The starting design is a 94-residue minibinder set against a winged helix-turn-helix domain-containing protein from Collinsella. Every pose and outcome here is a computer model's view of the interface, and none comes from a laboratory measurement.

Target sequence: MHEWHLQATREAWHRASLETTYRELSDKDIEFLLAMPPDSGPSRVSEIAKRMGVASNYASQYKRRLLEDGVIGERGRGLVGFDIPAFREFLNEKAF

Starting binder: SPEEKRKETKEKAKELFKGIKKVVKKVLGDSEENEKVINKAKKRFIKRALELGSVDKESKKILFKELYKDLAKENPEEAPQLRIALVKFHRSLN

Co-folded model of the target and the binder:
Amino acid sequence: MHEWHLQATREAWHRASLETTYRELSDKDIEFLLAMPPDSGPSRVSEIAKRMGVASNYASQYKRRLLEDGVIGERGRGLVGFDIPAFREFLNEKAF
Amino acid sequence: SPEEKRKETKEKAKELFKGIKKVVKKVLGDSEENEKVINKAKKRFIKRALELGSVDKESKKILFKELYKDLAKENPEEAPQLRIALVKFHRSLN
């Protein structure tokens, strides 16, 4: 009983944290993240730019901001991935 | 009347899908195979709208999520572009 209540509280707090993070993102931040594959690993920033229909330097501005905010992380040369647990799944459900 | 509401929902869903079709064709291209995929998605979209009983704001969220999942399953390599296009179109309606 006590463990169940603690687990439910952690999950509610984590969900609220995801909601807060999402609310602070701009429409273009969200578009960048949506250009990352919904169910795969790291994404190449050049492919993200192509999917957004923008120049690479434009996409790099959003890459830099999202890196600074901890939403994404670097996964090697030109690669980024999600750093917040369950945020990719949350985004898949929330973006519409 | 229930019959008038069902007819209205169907017509609203058909009209909404005209815009969706344009967006999806831009991502997937014009081929016979893609036209078949889009027509199948249209039938499911309209059927689902009738099950929900409306195309209001909350129903549209459900409809677009399910539409995306249907199209992405058929076109996995284009799934990110489909998602961007469908999310942008959905938001333009609000």

The binder meets the target with helices 3 and 4. Its Phe64, Lys65 and Tyr68 on helix 3, and Leu86, Val87 and His90 on helix 4, surround the target's last residue, Phe96. Further contacts run along helix 4, from Pro80 to Arg91, against a target surface that mixes nonpolar Leu34 and Ala35 with charged Asp27, Glu31 and Arg51.

Each candidate is built from and compared with the best design so far, called the reference. All changes are in the binder.

## Tryptophan at 64

What happens with p.Phe64Trp and p.Leu86Met?

Prediction: Affinity is lower, and the pose is uncertain. Both original side chains lie against target Phe96. A wider ring and a more flexible chain may fit it less well, although both remain hydrophobic.

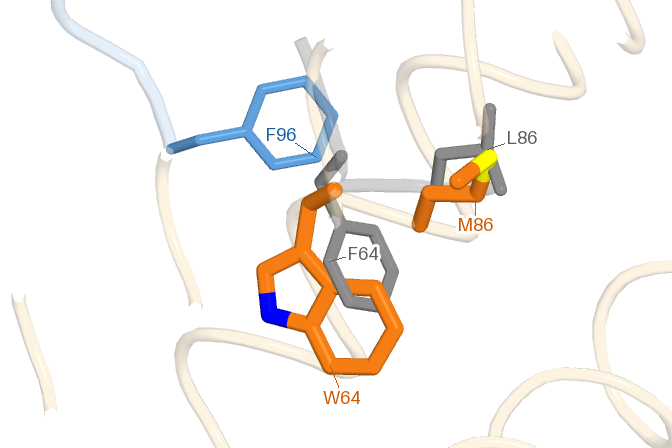
p.Phe64Trp and p.Leu86Met beside target Phe96, with old side chains gray, new ones orange and target residues blue. Throughout, dashed lines are the polar contacts of just the one model drawn; only those that persist from model to model count as bonds in the text.

## Arginine at 86

How do p.Phe64Tyr and p.Leu86Arg fare?

Prediction: The pair is strongly deleterious, with no reliable pose. A hydroxyl and a positive charge enter the nonpolar lining around target Phe96, where shedding their water could be costly.

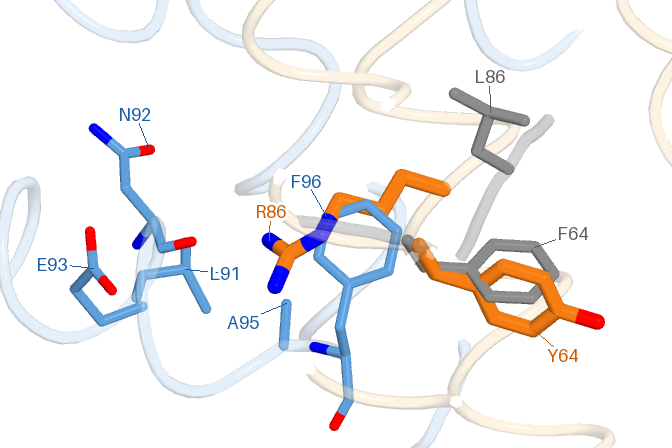
p.Leu86Arg and p.Phe64Tyr, laid onto the earlier pose, near target Glu93, Ala95 and Phe96.

## Arginine at 68

What follows from p.Tyr68Arg with p.Ile84Leu?

Prediction: Binding is expected to be much weaker, and the model cannot place the binder confidently. In the reference, Tyr68 touches target Phe96, while Ile84 nestles among target Glu31, Leu34, Ala35 and Arg51. Losing the ring, shifting the branch point at 84, or both could be responsible.

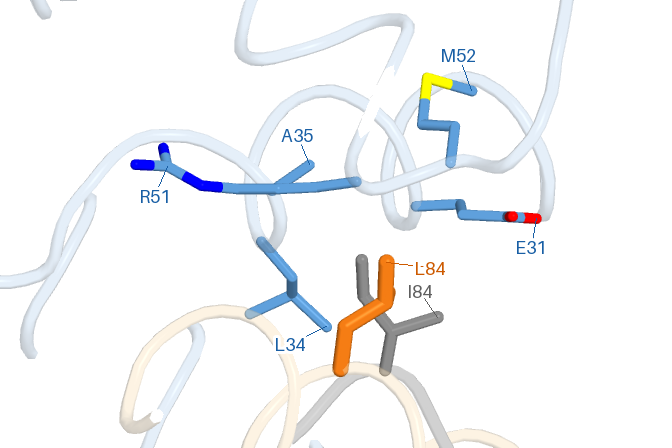
p.Ile84Leu among target Glu31, Leu34, Ala35, Arg51 and Met52.

## Tyrosine at 65

What do p.Lys65Tyr and p.Lys69Arg do?

Prediction: This candidate is modelled to bind more weakly. Tyr65 still touches target Glu93 and Phe96 and reaches Asn92, but lacks lysine's hydrogen bond to the Glu93 backbone. Position 69 makes no lasting contact either way. Farther off, binder Arg91 loses its salt bridge to target Asp27, which may contribute.

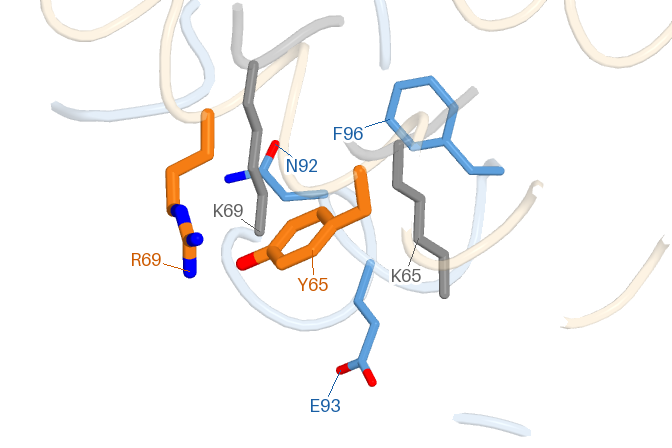
p.Lys65Tyr and p.Lys69Arg with target Asn92, Glu93 and Phe96.

## Lysine at 91

Where do p.Lys65Glu and p.Arg91Lys leave the design?

Prediction: Together they are neutral, so the reference stays. Glu65 lets go of target Glu93 but still touches Phe96. Lys91 gives up arginine's hydrogen bonds to target Tyr22 and the Ala95 backbone, yet keeps the salt bridge to Asp27. The charge at 91 may matter more than those hydrogen bonds.

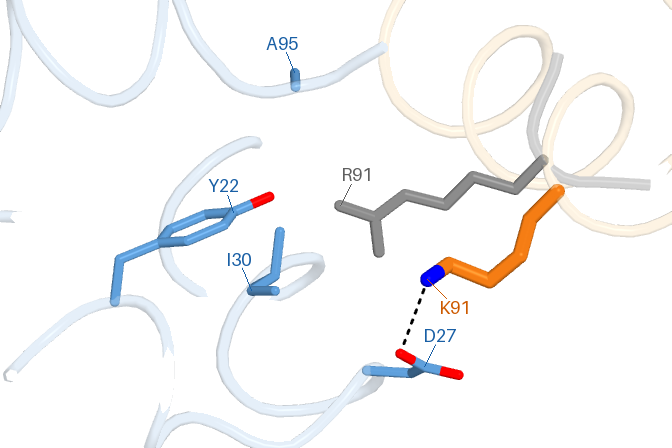
p.Arg91Lys near target Tyr22, Asp27, Ile30 and Ala95.

## Tryptophan at 83

What is the effect of p.Arg83Trp and p.Arg91His?

Prediction: Computed affinity falls sharply, and the pose is in doubt. Arg83 hydrogen-bonds to target Asn92 and the backbones of Leu34 and Met36, and a rigid indole may be hard to fit there. Histidine at 91, shorter and mostly uncharged, is unlikely to preserve the bridge to target Asp27.

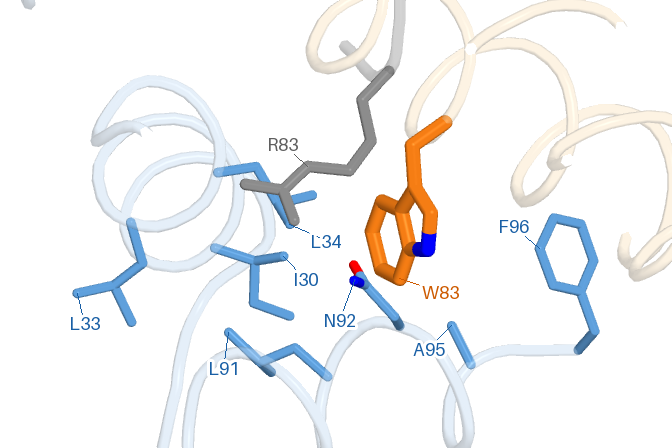
p.Arg83Trp near target Leu34, Asn92 and Phe96.

## Methionine at 84

How does the binder respond to p.Ile84Met and p.Leu86Ile?

Prediction: Affinity is essentially unchanged, and neither change is kept. Met84 retains target Glu31 and Arg51 but loses Leu34 and Ala35, while Ile86 stays against Phe96. Nearby contacts reshuffle, with binder Lys65 trading its backbone hydrogen bond to target Glu93 for a salt bridge. Both positions seem to allow some nonpolar alternatives.

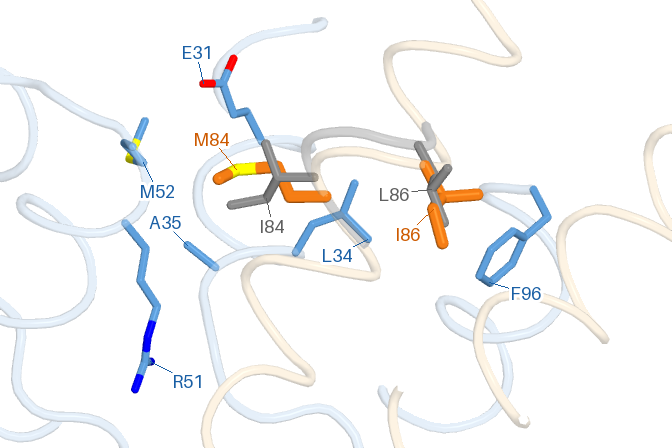
p.Ile84Met and p.Leu86Ile with target Glu31, Leu34, Ala35, Arg51 and Phe96.

## Aspartate at 84

What comes of p.Ile84Asp plus p.Arg91Met?

Prediction: They are highly deleterious, leaving no dependable pose. Aspartate would bring a negative charge beside target Leu34 and Glu31, and methionine cannot form a salt bridge with target Asp27. Either mismatch could explain the drop.

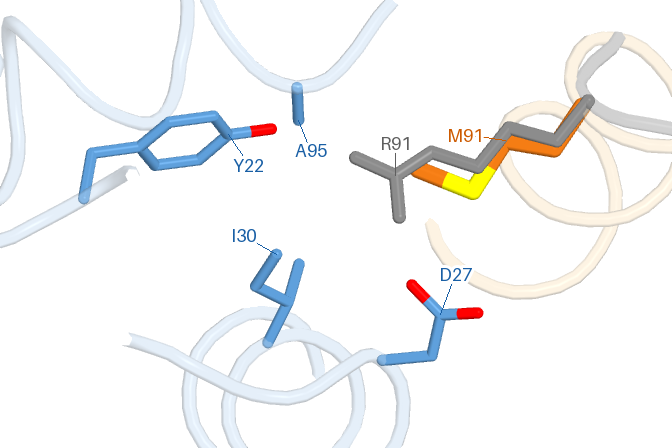
p.Arg91Met, laid onto the earlier pose, near target Tyr22, Asp27, Ile30 and Ala95.

## Threonine at 83

What about p.Lys10Ile with p.Arg83Thr?

Prediction: The candidate is expected to bind about as well as the reference, which is retained. Position 10, on helix 1, has no persistent target contact before or after. Thr83 touches only target Leu34, shedding all of arginine's hydrogen bonds, so that network appears to bring little net benefit.

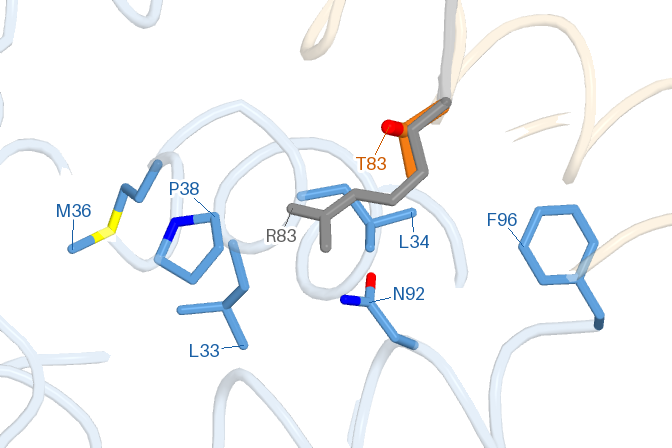
p.Arg83Thr near target Leu34, Met36, Pro38 and Asn92.

## Phenylalanine at 80

How do p.Pro80Phe and p.Lys88Asn compare with the reference?

Prediction: Modelled affinity is lower, with an unsettled pose. Pro80 fits against target Ala35 and Arg51, where a large ring may be crowded. Asparagine at 88 also removes the charge that paired with target Glu31.

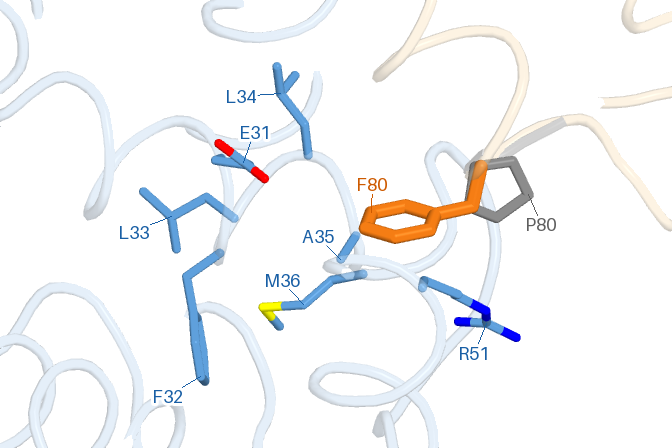
p.Pro80Phe, laid onto the earlier pose, near target Leu34, Ala35 and Arg51.

## Glutamine at 83

What happens with p.Asn34Thr and p.Arg83Gln?

Prediction: The binder is computed to bind much more tightly, and this becomes the reference. Binder position 34, on helix 2, makes no stable target contact in either form. Gln83 gives up the backbone hydrogen bonds, keeps target Leu34 and Asn92, and gains a hydrogen bond to target Arg88. A neutral amide plausibly suits that positive neighbor better than another arginine does, though Thr34 may also contribute.

The gain comes even though binder Lys88 loses its bridge to target Glu31, and binder Arg91 its hydrogen bonds to target Tyr22 and Ala95.

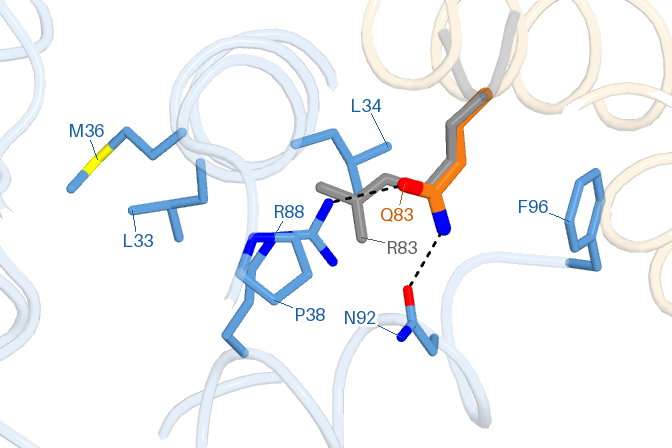
p.Arg83Gln near target Leu34, Arg88 and Asn92.

## Glutamate at 91

With Thr34 and Gln83 in place, what do p.Gln81Met and p.Arg91Glu do?

Prediction: Expected affinity is far lower. Met81 touches target Arg51, as glutamine did. At 91, however, the salt bridge to target Asp27 gives way to neighboring negative charges, and contact with target Ile30 disappears. Repulsion is the likeliest explanation.

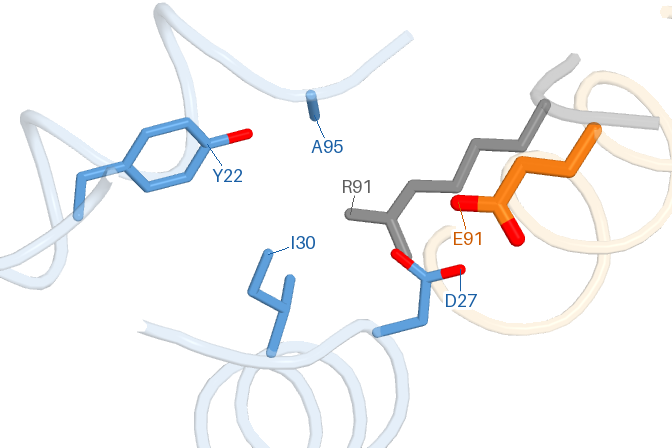
p.Arg91Glu near target Tyr22, Asp27, Ile30 and Ala95.

## Lysine at 80

What results from p.Pro80Lys and p.Gln81Asn?

Prediction: The combination is markedly deleterious. Lys80 gains a hydrogen bond to the backbone of target Leu34, but loses proline's contact with Pro37 and sets a positive charge by Arg51. The shorter Asn81 only grazes target Arg51. Binder Gln83 also loses target Leu34 and Arg88, suggesting that this end of helix 4 sits less well.

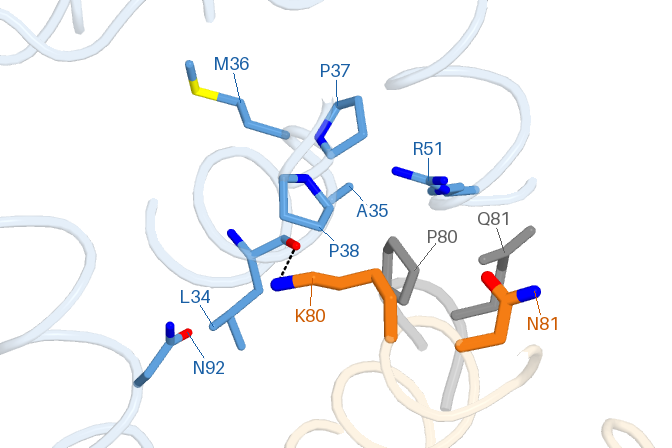
p.Pro80Lys and p.Gln81Asn near target Leu34, Pro37 and Arg51.

## Glutamate at 83

How does the design take p.Lys61Arg and p.Gln83Glu?

Prediction: Weaker binding is expected. Arg61, on helix 3, rests against target Phe96, which lysine only brushed. Glu83 keeps target Leu34 and forms a salt bridge with target Arg88, but loses the hydrogen bond to Asn92. Partly burying a carboxylate may cost more than the bridge repays, though the contacts do not settle the cause.

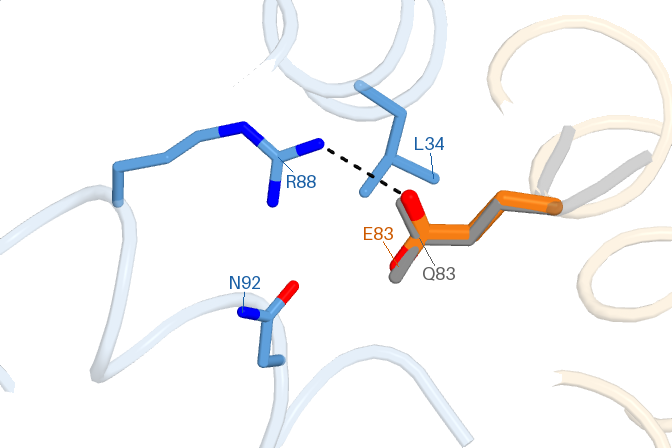
p.Gln83Glu with target Leu34, Arg88 and Asn92.

## Tyrosine at 84

And if p.Gln83Glu comes with p.Ile84Tyr?

Prediction: Computed affinity drops steeply. Glu83 again bridges to target Arg88, but now loses Leu34 as well as Asn92. Tyr84 keeps target Leu34 and Ala35 and reaches Arg51, while both it and binder Lys88 lose Glu31. The bulky ring may be displacing the helix.

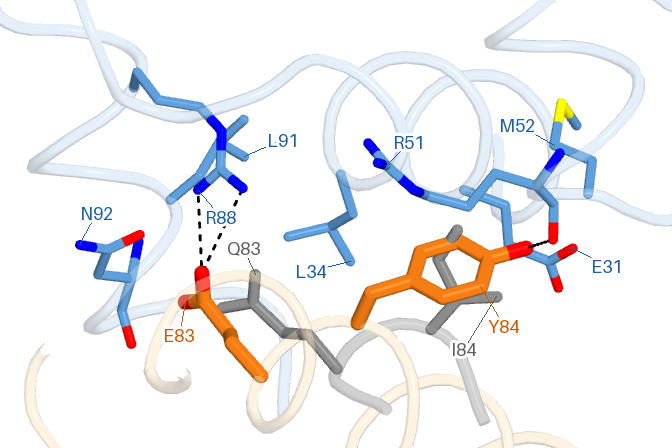
p.Ile84Tyr and p.Gln83Glu near target Glu31, Leu34, Arg51 and Arg88.

## Arginine at 81 and 88

What do p.Gln81Arg and p.Lys88Arg bring about?

Prediction: The pair is beneficial, and both changes carry forward. Arg81 keeps the contact with target Arg51. Binder Arg88, though still near the like charge of target Lys28, restores the salt bridge to Glu31 and hydrogen-bonds to the Met52 backbone. Binder Arg91 leaves target Ile30 and now bridges both Asp27 and Glu31. Arginine's reach at 88 offers a plausible explanation, but the two changes are not tested apart.

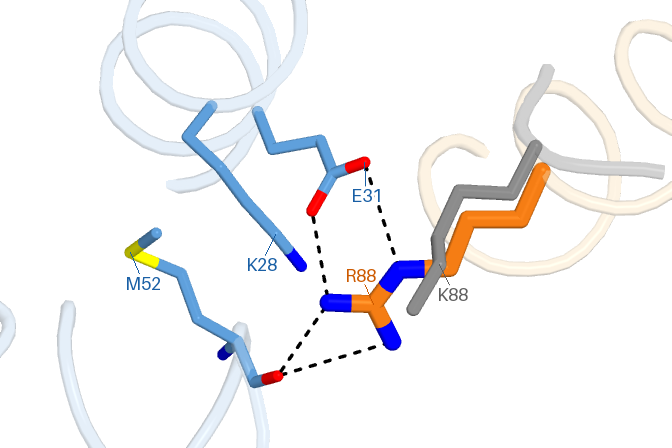
p.Lys88Arg with target Lys28, Glu31 and Met52.

## The design and its target

The best design carries p.Asn34Thr, p.Gln81Arg, p.Arg83Gln and p.Lys88Arg. It is predicted to bind much more tightly than the start, with a confidently modelled interface.

Final binder: SPEEKRKETKEKAKELFKGIKKVVKKVLGDSEETEKVINKAKKRFIKRALELGSVDKESKKILFKELYKDLAKENPEEAPRLQIALVRFHRSLN

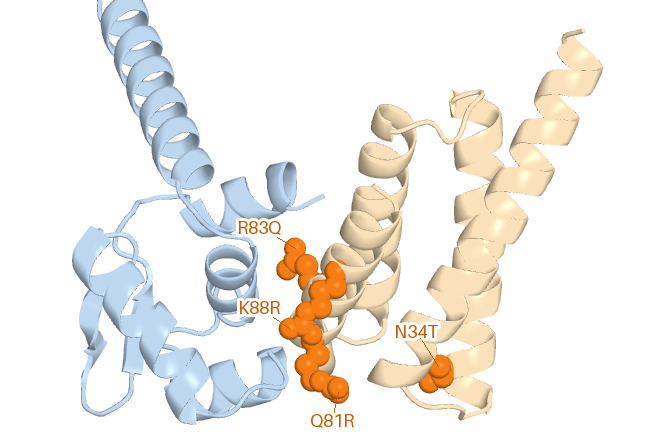
The whole final complex, with the target pale blue, the binder pale orange and side chains that differ from the start as orange spheres.

What does this target want? Since changes come in pairs, preferences at single positions are inferences. The predictions favor a largely nonpolar cradle for target Phe96, built from binder Phe64, Tyr68, Leu86, Val87 and His90 and edged by Lys61 and Lys65. They favor compact Pro80 and aliphatic Ile84 near target Ala35, with Arg81 accepted beside target Arg51. At binder position 83 they favor neutral, polar glutamine, which reaches target Arg88 and Asn92. At binder positions 88 and 91 they favor positive side chains, arginine in the best design, facing target Glu31 and Asp27.

The predictions argue against bulky rings at binder positions 80, 83 and 84, acidic side chains at 83, 84 and 91, lysine at 80, and arginine at 68 or 86.